Biochemist: This site on human replication factor C subunit 1 mixes basic and acidic side chains with glycine-containing loops. How does a 70-residue minibinder satisfy such a polar surface when water competes for every hydrogen bond?

The target sequence is GSSGSSGKALGSKEIPKGAENCLEGLIFVITGVLESIERDEAKSLIERYGGKVTGNVSKKTNYLVMGRDSGQSKSDKAAALGTKIIDEDGLLNLIRTMPGKKSKYEIAVETE

The starting binder is NLLMDRMKVRIVREGVRMIRDSPEMTGKQAQDIYDYGDGLADEVETEEAKREAARLLRRAERIIRRKYPQ

Predicted starting complex, target first:
């Protein structure tokens, strides 16, 4: 019961709509195999909403996005640093629920 | 530093071969190898090295998904 009458929608992923820059200031690391999206797709999605993806877990990392067969090295580092661990659903939920963020210029205009 | 970028890309490429060619490797071990390459890809400086490392990592992910489907 969707608008798929144009005929090719069955393989499409459902990407939630998030507020502009809702991931601004957040740093993510990805490990493991995600269920419905590839790592490259997850990286692009995070960056689309202003987040940053790095290849190493550090003290600056806010979230480790963990799929199945996640690597021991990144998992151990995240546990040692207290990095919050989420799965694919957790990432999509952050995008769905985090408030939009405005640039420094836009904020200044608002707070006269 | 072209030389360092070339070395890092070569290591990522070797990781792809290890994942493809090691029959006893587990999915977790493959992910550790992938993740090491991911860290090196973060360190390369030239755009050419960034693109090549990214291509290699995408190839590795396809292999991993095929080799460890669940």
């Amino acid at each position: 019961g969707s608008s798929g009458s144009s005929g090719k929608a069955l393989g499409s992923k459902e990407i939630p709509k998030g507020a502009e820059n809702c991931l601004e200031g957040l740093i993510f690391v990805i490990t493991g195999v995600l269920e419905s999206i590839e790592r490259d797709e997850a990286k692009s999605l995070i960056e689309r909403y202003g987040g940053k993806v790095t290849g190493n877990v550090s003290k600056k990392t806010n979230y480790l996005v963990m799929g199945r067969d996640s690597g021991q090295s990144k998992s151990d580092k995240a546990a040692a640093l207290g990095t919050k661990i989420i799965d694919e659903d957790g990432l999509l939920n952050l995008i769905r629920t985090m408030p939009g963020k405005k640039s420094k210029y836009e904020i200044a205009v608002e707070t006269e | 530093n072209l030389l360092m970028d070339r070395m890092k890309v070569r290591i990522v490429r070797e990781g792809v071969r290890m994942i493809r060619d090691s029959p006893e490797m587990t999915g977790k071990q493959a992910q550790d190898i992938y993740d090491y390459g991911d860290g090196l890809a973060d360190e390369v400086e030239t755009e050419e090295a960034k693109r090549e490392a990214a291509r290699l990592l995408r190839r590795a992910e396809r292999i991993i998904r095929r080799k460890y489907p669940q």

Structural biologist: It approaches with its second and third helices and its tail. Every structure and outcome here is computed, so each verdict on binding is a prediction with no measurement behind it.

Biochemist: Start in the binder's tail, with Pro69 to Tyr.

Structural biologist: The proline's backbone hydrogen-bonds to target Arg68. The prediction is essentially unchanged. Tyrosine lies against target Val33 and Asp69 and hydrogen-bonds to the latter, but helix 2 loses some backbone bonds while gaining others, perhaps an even trade. The starting design remains the baseline.

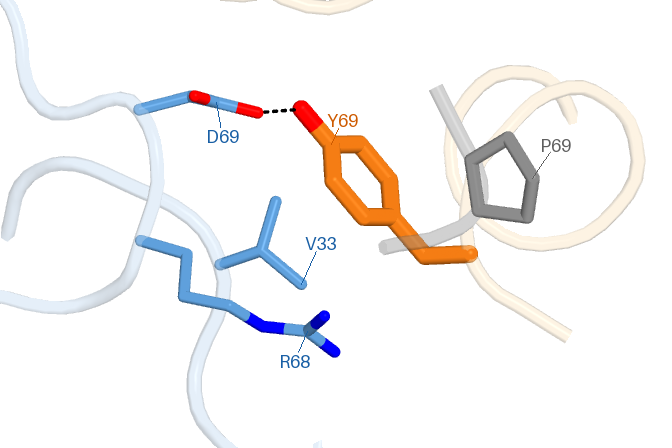
Pro69 to Tyr near target Val33, Arg68 and Asp69, with the old side chain gray, the new one orange and target residues blue. Each close-up shows one of several predicted models, with close polar atoms joined by dashes; some don't hold up in repeat predictions, and the text doesn't count them.

Biochemist: What about Arg58 to His with Arg65 to Asn, in helix 3?

Structural biologist: Arg58 rests on target Asp40. Arg65 lies along target Val33 and Glu38 and hydrogen-bonds to the backbone of Leu34 and Ile37. The variant is far less likely to bind, by the model, and has no reliable placement. Shorter side chains may fall short of these partners, though either mutation could be responsible.

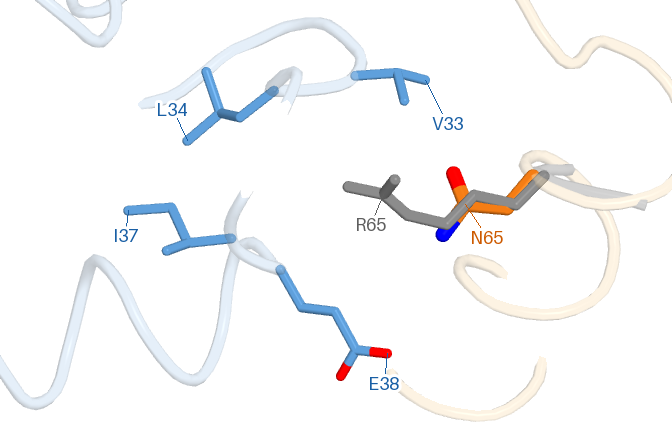
Arg65 to Asn, overlaid on the earlier pose, with target Val33, Leu34, Ile37 and Glu38.

Biochemist: And Asp32 to Met, in helix 2?

Structural biologist: Asp32 sits against target Gly71 and Gln72, hydrogen-bonding to the backbone of Gln72 and Ser73. The predicted loss is large, and the binder's position becomes uncertain. A short carboxylate suits the exposed amides at the start of a helix, and methionine probably cannot replace it.

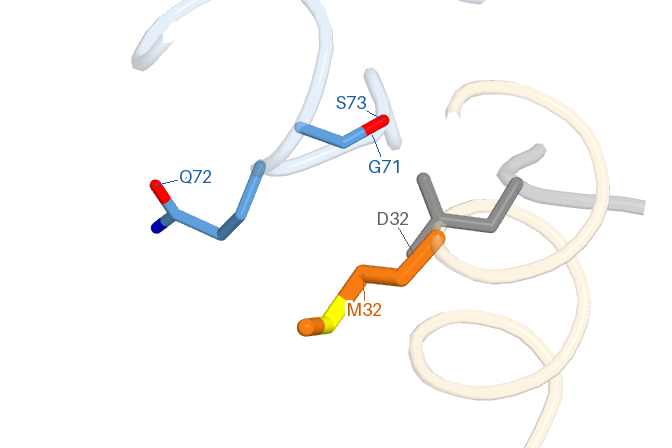
Asp32 to Met beside target Gly71, Gln72 and Ser73.

Biochemist: Next door, Gln31 to His?

Structural biologist: Gln31 touches target Gly32 and Asp69, with hydrogen bonds to Arg39 and the Gly32 backbone. This comes out far behind in the prediction. Histidine still touches Gly32 and Asp69 but makes neither bond, and its rigid ring may fit poorly between the loops.

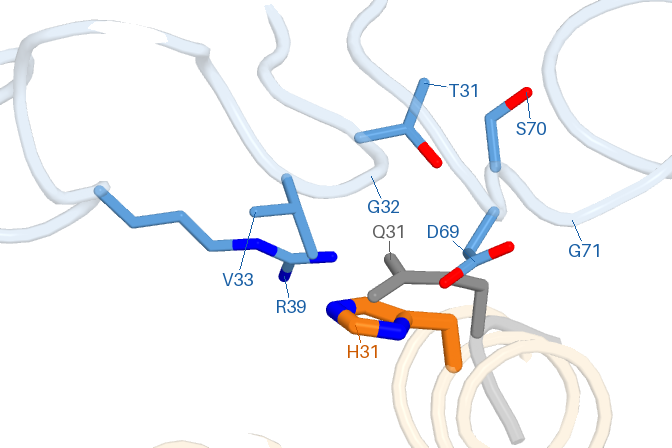
Gln31 to His among target Gly32, Arg39 and Asp69.

Biochemist: What does Asp42 to Glu do?

Structural biologist: Asp42, further along helix 2, lies against target Thr54 and Gly55. The predicted effect is negative. Glutamate keeps only the Thr54 contact, suggesting that the extra methylene spoils a close fit.

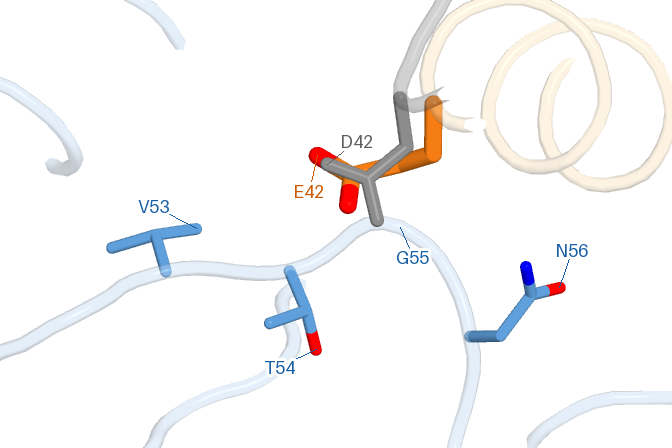
Asp42 to Glu near target Thr54 and Gly55.

Biochemist: Suppose the basic residues swap: Lys28 to Arg and Arg58 to Lys.

Structural biologist: Lys28, in helix 2, only grazes target Asp69, Ser70 and Gly71, while Arg58 rests on target Asp40. The variant is a better predicted binder and becomes the baseline. Arg28 hydrogen-bonds to target Gln72, Lys58 forms salt bridges with target Glu38 and Asp40, and binder Arg62 also pairs with that glutamate. Either mutation might supply the gain.

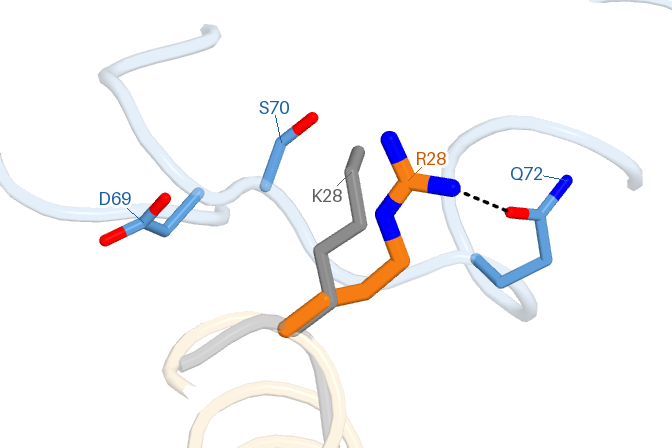
Lys28 to Arg with target Asp69, Ser70 and Gln72.

Biochemist: Now the binder's Asp38 to Glu?

Structural biologist: This helix 2 aspartate forms salt bridges with target Arg39 and Lys74. The variant comes out level in the prediction, so the baseline stands. Glutamate also reaches target Lys43 and Gly55, but binder Asp42 loses target Thr54 and binder Arg62 loses its salt bridge, which may offset that.

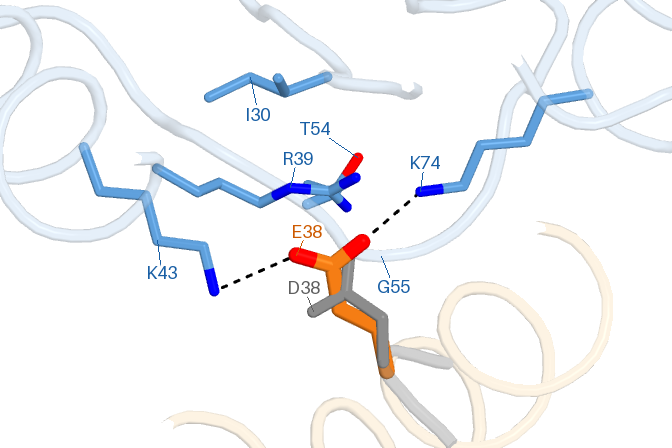
Asp38 to Glu among target Arg39, Lys43, Gly55 and Lys74.

Biochemist: How about Gln31 to Met?

Structural biologist: Again this replaces the glutamine bonded to target Gly32 and Arg39. The predicted effect is positive, and Met31 joins the baseline. It spreads across target Gly32, Asp69, Ser70 and Gly71. Methionine gives up the hydrogen bonds just as histidine does, so the difference is probably a flexible, nonpolar chain settling against the loops. Binder Glu61 also sheds some close approaches to target acids.

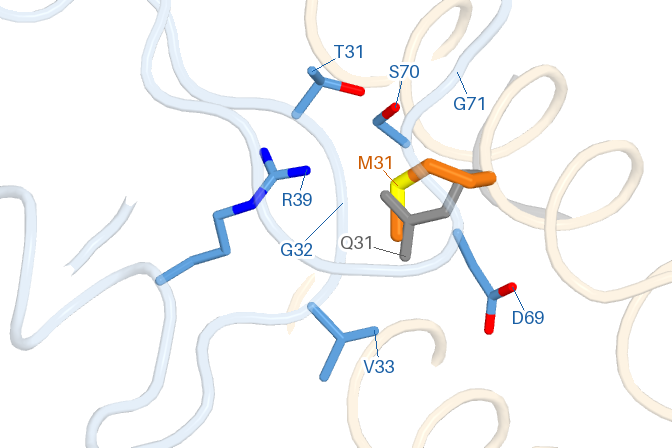
Gln31 to Met against target Gly32, Asp69, Ser70 and Gly71.

Biochemist: Take Asp35 to Pro, Glu61 to Asp and Pro69 to Met together.

Structural biologist: Asp35 hydrogen-bonds to target Thr31 and pairs with Arg39 and Lys74. Glu61 touches target Glu38 and Arg39, bonding to the latter's backbone, and Pro69 has its backbone bond to target Arg68. The result is a much poorer predicted binder with no dependable pose. Proline removes a central charge and probably distorts helix 2, though the other mutations may contribute.

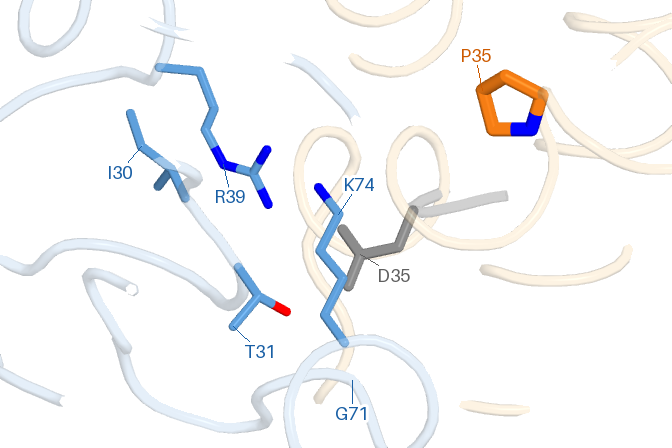
Asp35 to Pro, superimposed on the earlier pose, with target Thr31, Arg39 and Lys74.

Biochemist: And Lys58 to Ala, Arg62 to Tyr and Gln70 to Asn?

Structural biologist: Lys58 bridges target Glu38 and Asp40, Arg62 now has no lasting partner, and Gln70 skims target Arg68. There is no real predicted change, and the baseline stays. Ala58 and Tyr62 make no stable contact, and Asn70 skims the same arginine. The lysine's salt bridges seem dispensable, perhaps because water solvates those charges well.

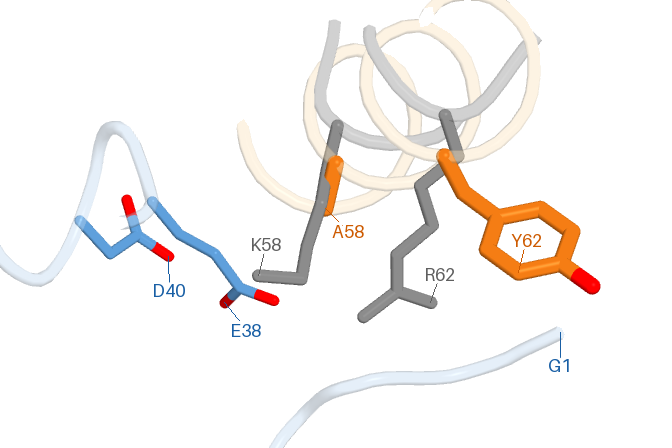
Lys58 to Ala and Arg62 to Tyr near target Glu38 and Asp40.

Biochemist: What of Arg28 to Asn, Asp38 to Glu and Glu43 to Leu, all in helix 2?

Structural biologist: Arg28 leans on target Gln72, Asp38 pairs with target Arg39 and Lys74, and Glu43 brushes target Asn56. This comes out ahead in the prediction, and all three enter the baseline. Asn28 meets target Asp69 and bonds to the Ser70 backbone. Binder Glu38 adds target Lys43 and Gly55, and binder Asp42 bonds to the Gly55 backbone, while Leu43 has no steady partner. Asp38 to Glu alone is neutral on an earlier baseline, so the gain may come from the others or from the combination.

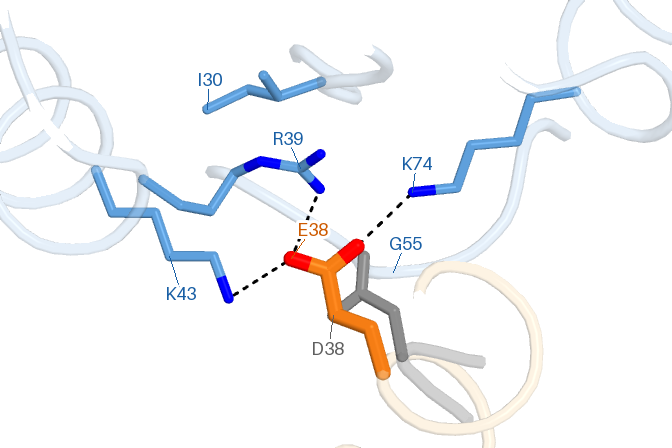
Asp38 to Glu with target Arg39, Lys43, Gly55 and Lys74.

Biochemist: Back in the tail, Tyr68 to Asp?

Structural biologist: Tyr68 hydrogen-bonds through its backbone to target Arg68. The variant is less likely to bind, by the model. The aspartate loses that bond and lies marginally near target Asp69. The ring may help position the tail, and an acid may be unwelcome beside another.

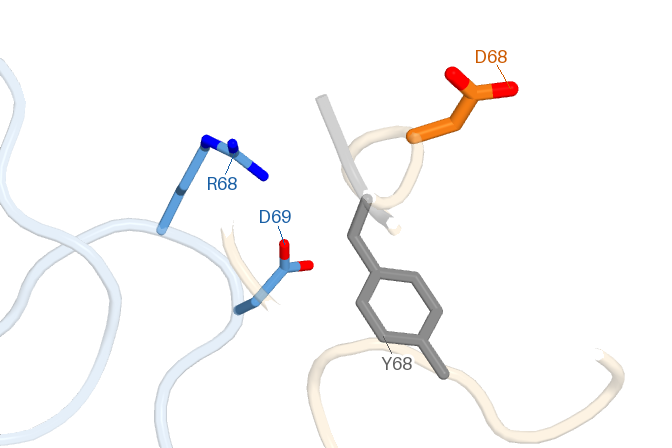
Tyr68 to Asp near target Arg68 and Asp69.

Biochemist: Consider Tyr34 to Pro, Arg65 to Tyr and Tyr68 to Arg.

Structural biologist: Tyr34, in helix 2, lies against target Arg39. Arg65 bonds to the backbone of target Leu34 and Ile37, and Tyr68 to target Arg68. The predicted effect is strongly negative. Pro34 hardly reaches Arg39, Tyr65 keeps target Val33 but loses the backbone bonds, and the new arginine sits near the target's own Arg68. Helix strain, lost bonds and repulsion could all contribute.

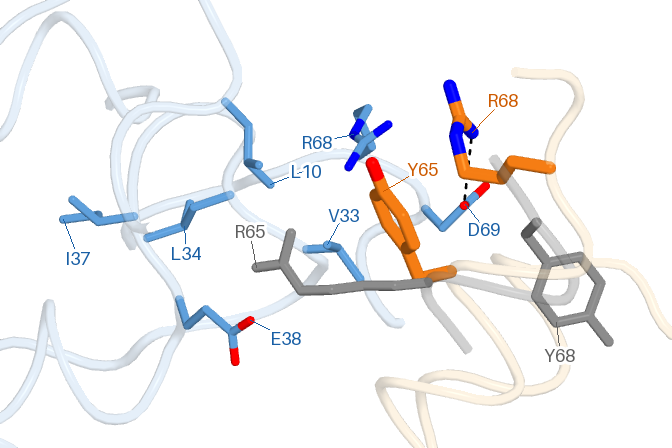
Arg65 to Tyr and Tyr68 to Arg with target Val33, Leu34, Ile37 and Arg68.

Biochemist: Then Asp32 to Gln, Tyr34 to Met and Glu61 to Gln?

Structural biologist: Asp32 holds the backbone of target Gln72 and Ser73, while Tyr34 and Glu61 both touch target Arg39. The variant falls far behind in the prediction, with no trustworthy pose. Losing Asp32 could suffice, judging by methionine there, but these mutations are not separated.

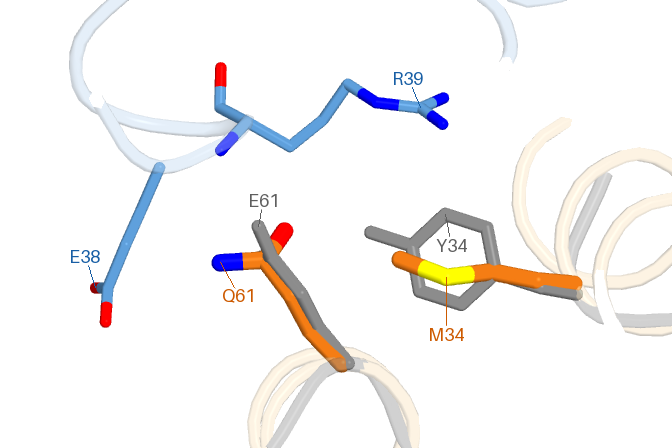
Glu61 to Gln and Tyr34 to Met, placed on the earlier pose, with target Glu38 and Arg39.

Biochemist: What happens with Arg65 to Ser and Pro69 to Glu?

Structural biologist: Arg65 has target Val33 and its backbone bonds to Leu34 and Ile37, whereas Pro69 now only grazes target Arg68. It is a large predicted loss. Neither new residue holds a contact, and binder Tyr68 loses its bond. Serine is probably too short to stand in for arginine, though Glu69 may share the blame.

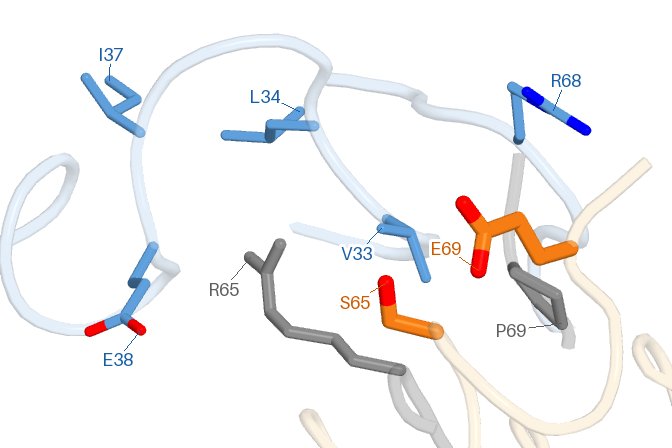
Arg65 to Ser and Pro69 to Glu near target Val33, Leu34, Ile37 and Arg68.

Biochemist: And Gly27 to Lys, Tyr34 to Asp and Tyr68 to Gln?

Structural biologist: Gly27, in helix 2, just brushes target Asp69. The tyrosines meet target Arg39 and Arg68, respectively. By the model, this is much less likely to bind. Lys27 touches Asp69 and Asp34 forms a salt bridge with Arg39, but Gln68 loses contact and binder Glu38 loses target Lys43. The new ion pair apparently cannot compensate for the other changes.

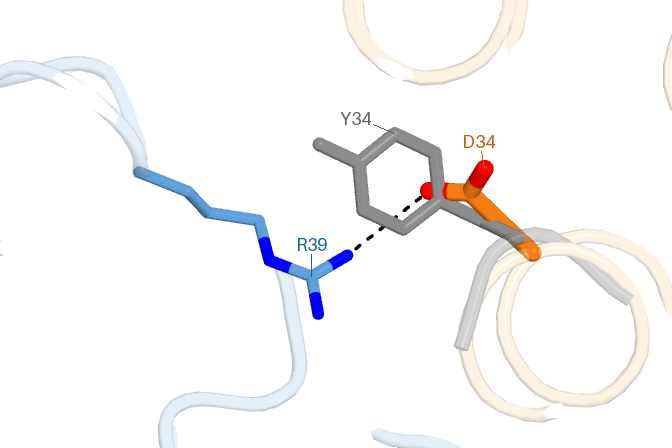
Tyr34 to Asp beside target Arg39.

Biochemist: How do Gly27 to Ser and Asn28 to Leu fare?

Structural biologist: Both originals lie near target Asp69, and Asn28 bonds to the target's Ser70 backbone. The variant is a far poorer predicted binder. Ser27 gains a hydrogen bond to Asp69, Leu28 touches Asp69 but loses the Ser70 bond, and binder Asp32 no longer rests against target Gln72. Crowding or the lost polar group could explain it.

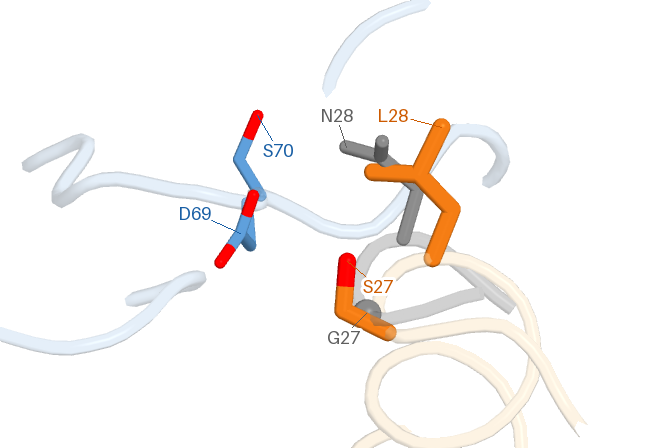
Asn28 to Leu and Gly27 to Ser with target Asp69 and Ser70.

Biochemist: What about Tyr34 to Lys by itself?

Structural biologist: The ring lies against target Arg39. The predicted effect is negative. Lysine puts a positive charge near that arginine, binder Asp35 loses its salt bridge to it, and binder Glu38 loses target Lys43. Repulsion probably disturbs the charge network.

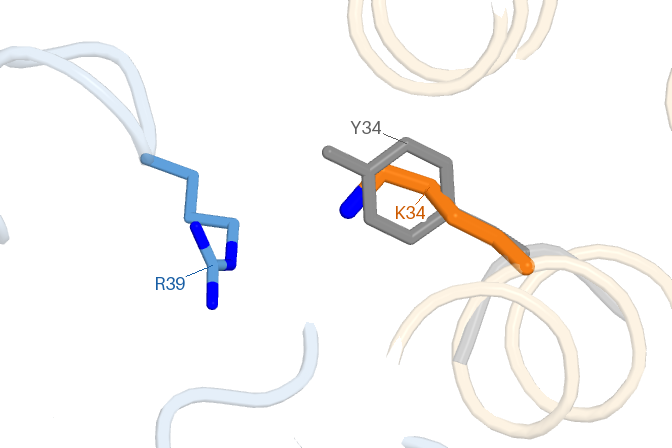
Tyr34 to Lys beside target Arg39.

Biochemist: And Lys58 to Tyr?

Structural biologist: Lys58 pairs with target Glu38 and Asp40. The prediction hardly moves, so lysine stays. Tyrosine only skims those acids, which again suggests the salt bridges add little.

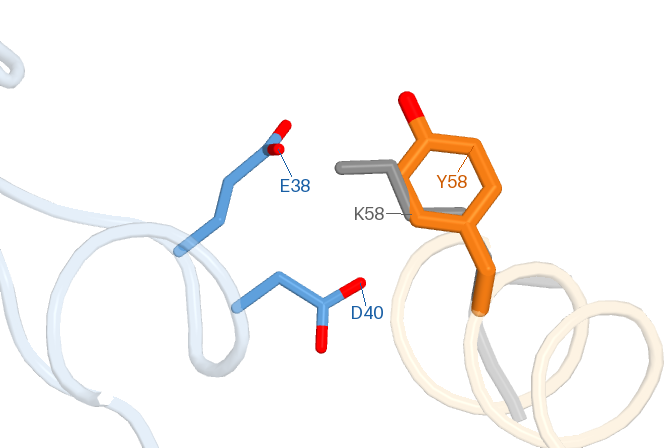
Lys58 to Tyr near target Glu38 and Asp40.

Biochemist: Which design is best overall?

Structural biologist: The baseline carrying Asn28, Met31, Glu38, Leu43 and Lys58. It is a far better predicted binder than the start, with a confidently modelled interface.

Its sequence is NLLMDRMKVRIVREGVRMIRDSPEMTGNQAMDIYDYGEGLADLVETEEAKREAARLLKRAERIIRRKYPQ

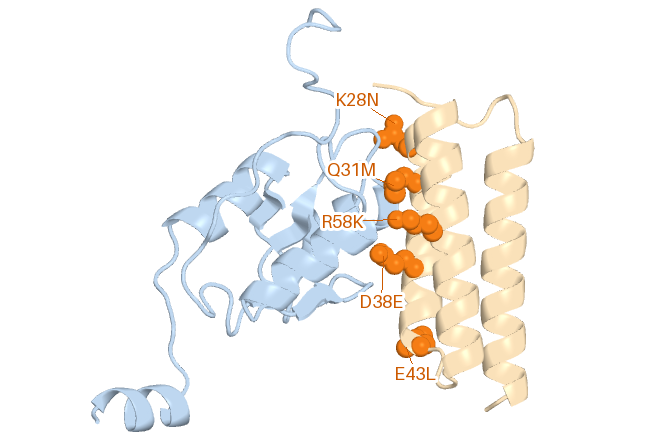
The final complex, with the target pale blue, the binder pale orange and side chains that differ from the start as orange spheres.

Biochemist: So what does this target want from a binder?

Structural biologist: The predictions favor an acidic helix 2 face, with Asp35 and an acid at binder position 38 meeting target Arg39 and Lys74, and Tyr34 alongside Arg39. They favor close fits to the target's backbone: short aspartates at 32 and 42, flexible methionine at 31, and probably a polar residue at 28. Arg65 and Glu61 appear to anchor helix 3, though they change only in combinations, and Tyr68 seems to steady the tail. Position 58 is tolerant, and 69 accepts tyrosine.

The predictions argue against histidine at 31, longer side chains at 32 or 42, positive charge at 34 and an acid at 68. Less directly, they discourage proline in helix 2, side chains at 27 and replacing Arg65. An extra salt bridge alone is no assurance of a predicted gain.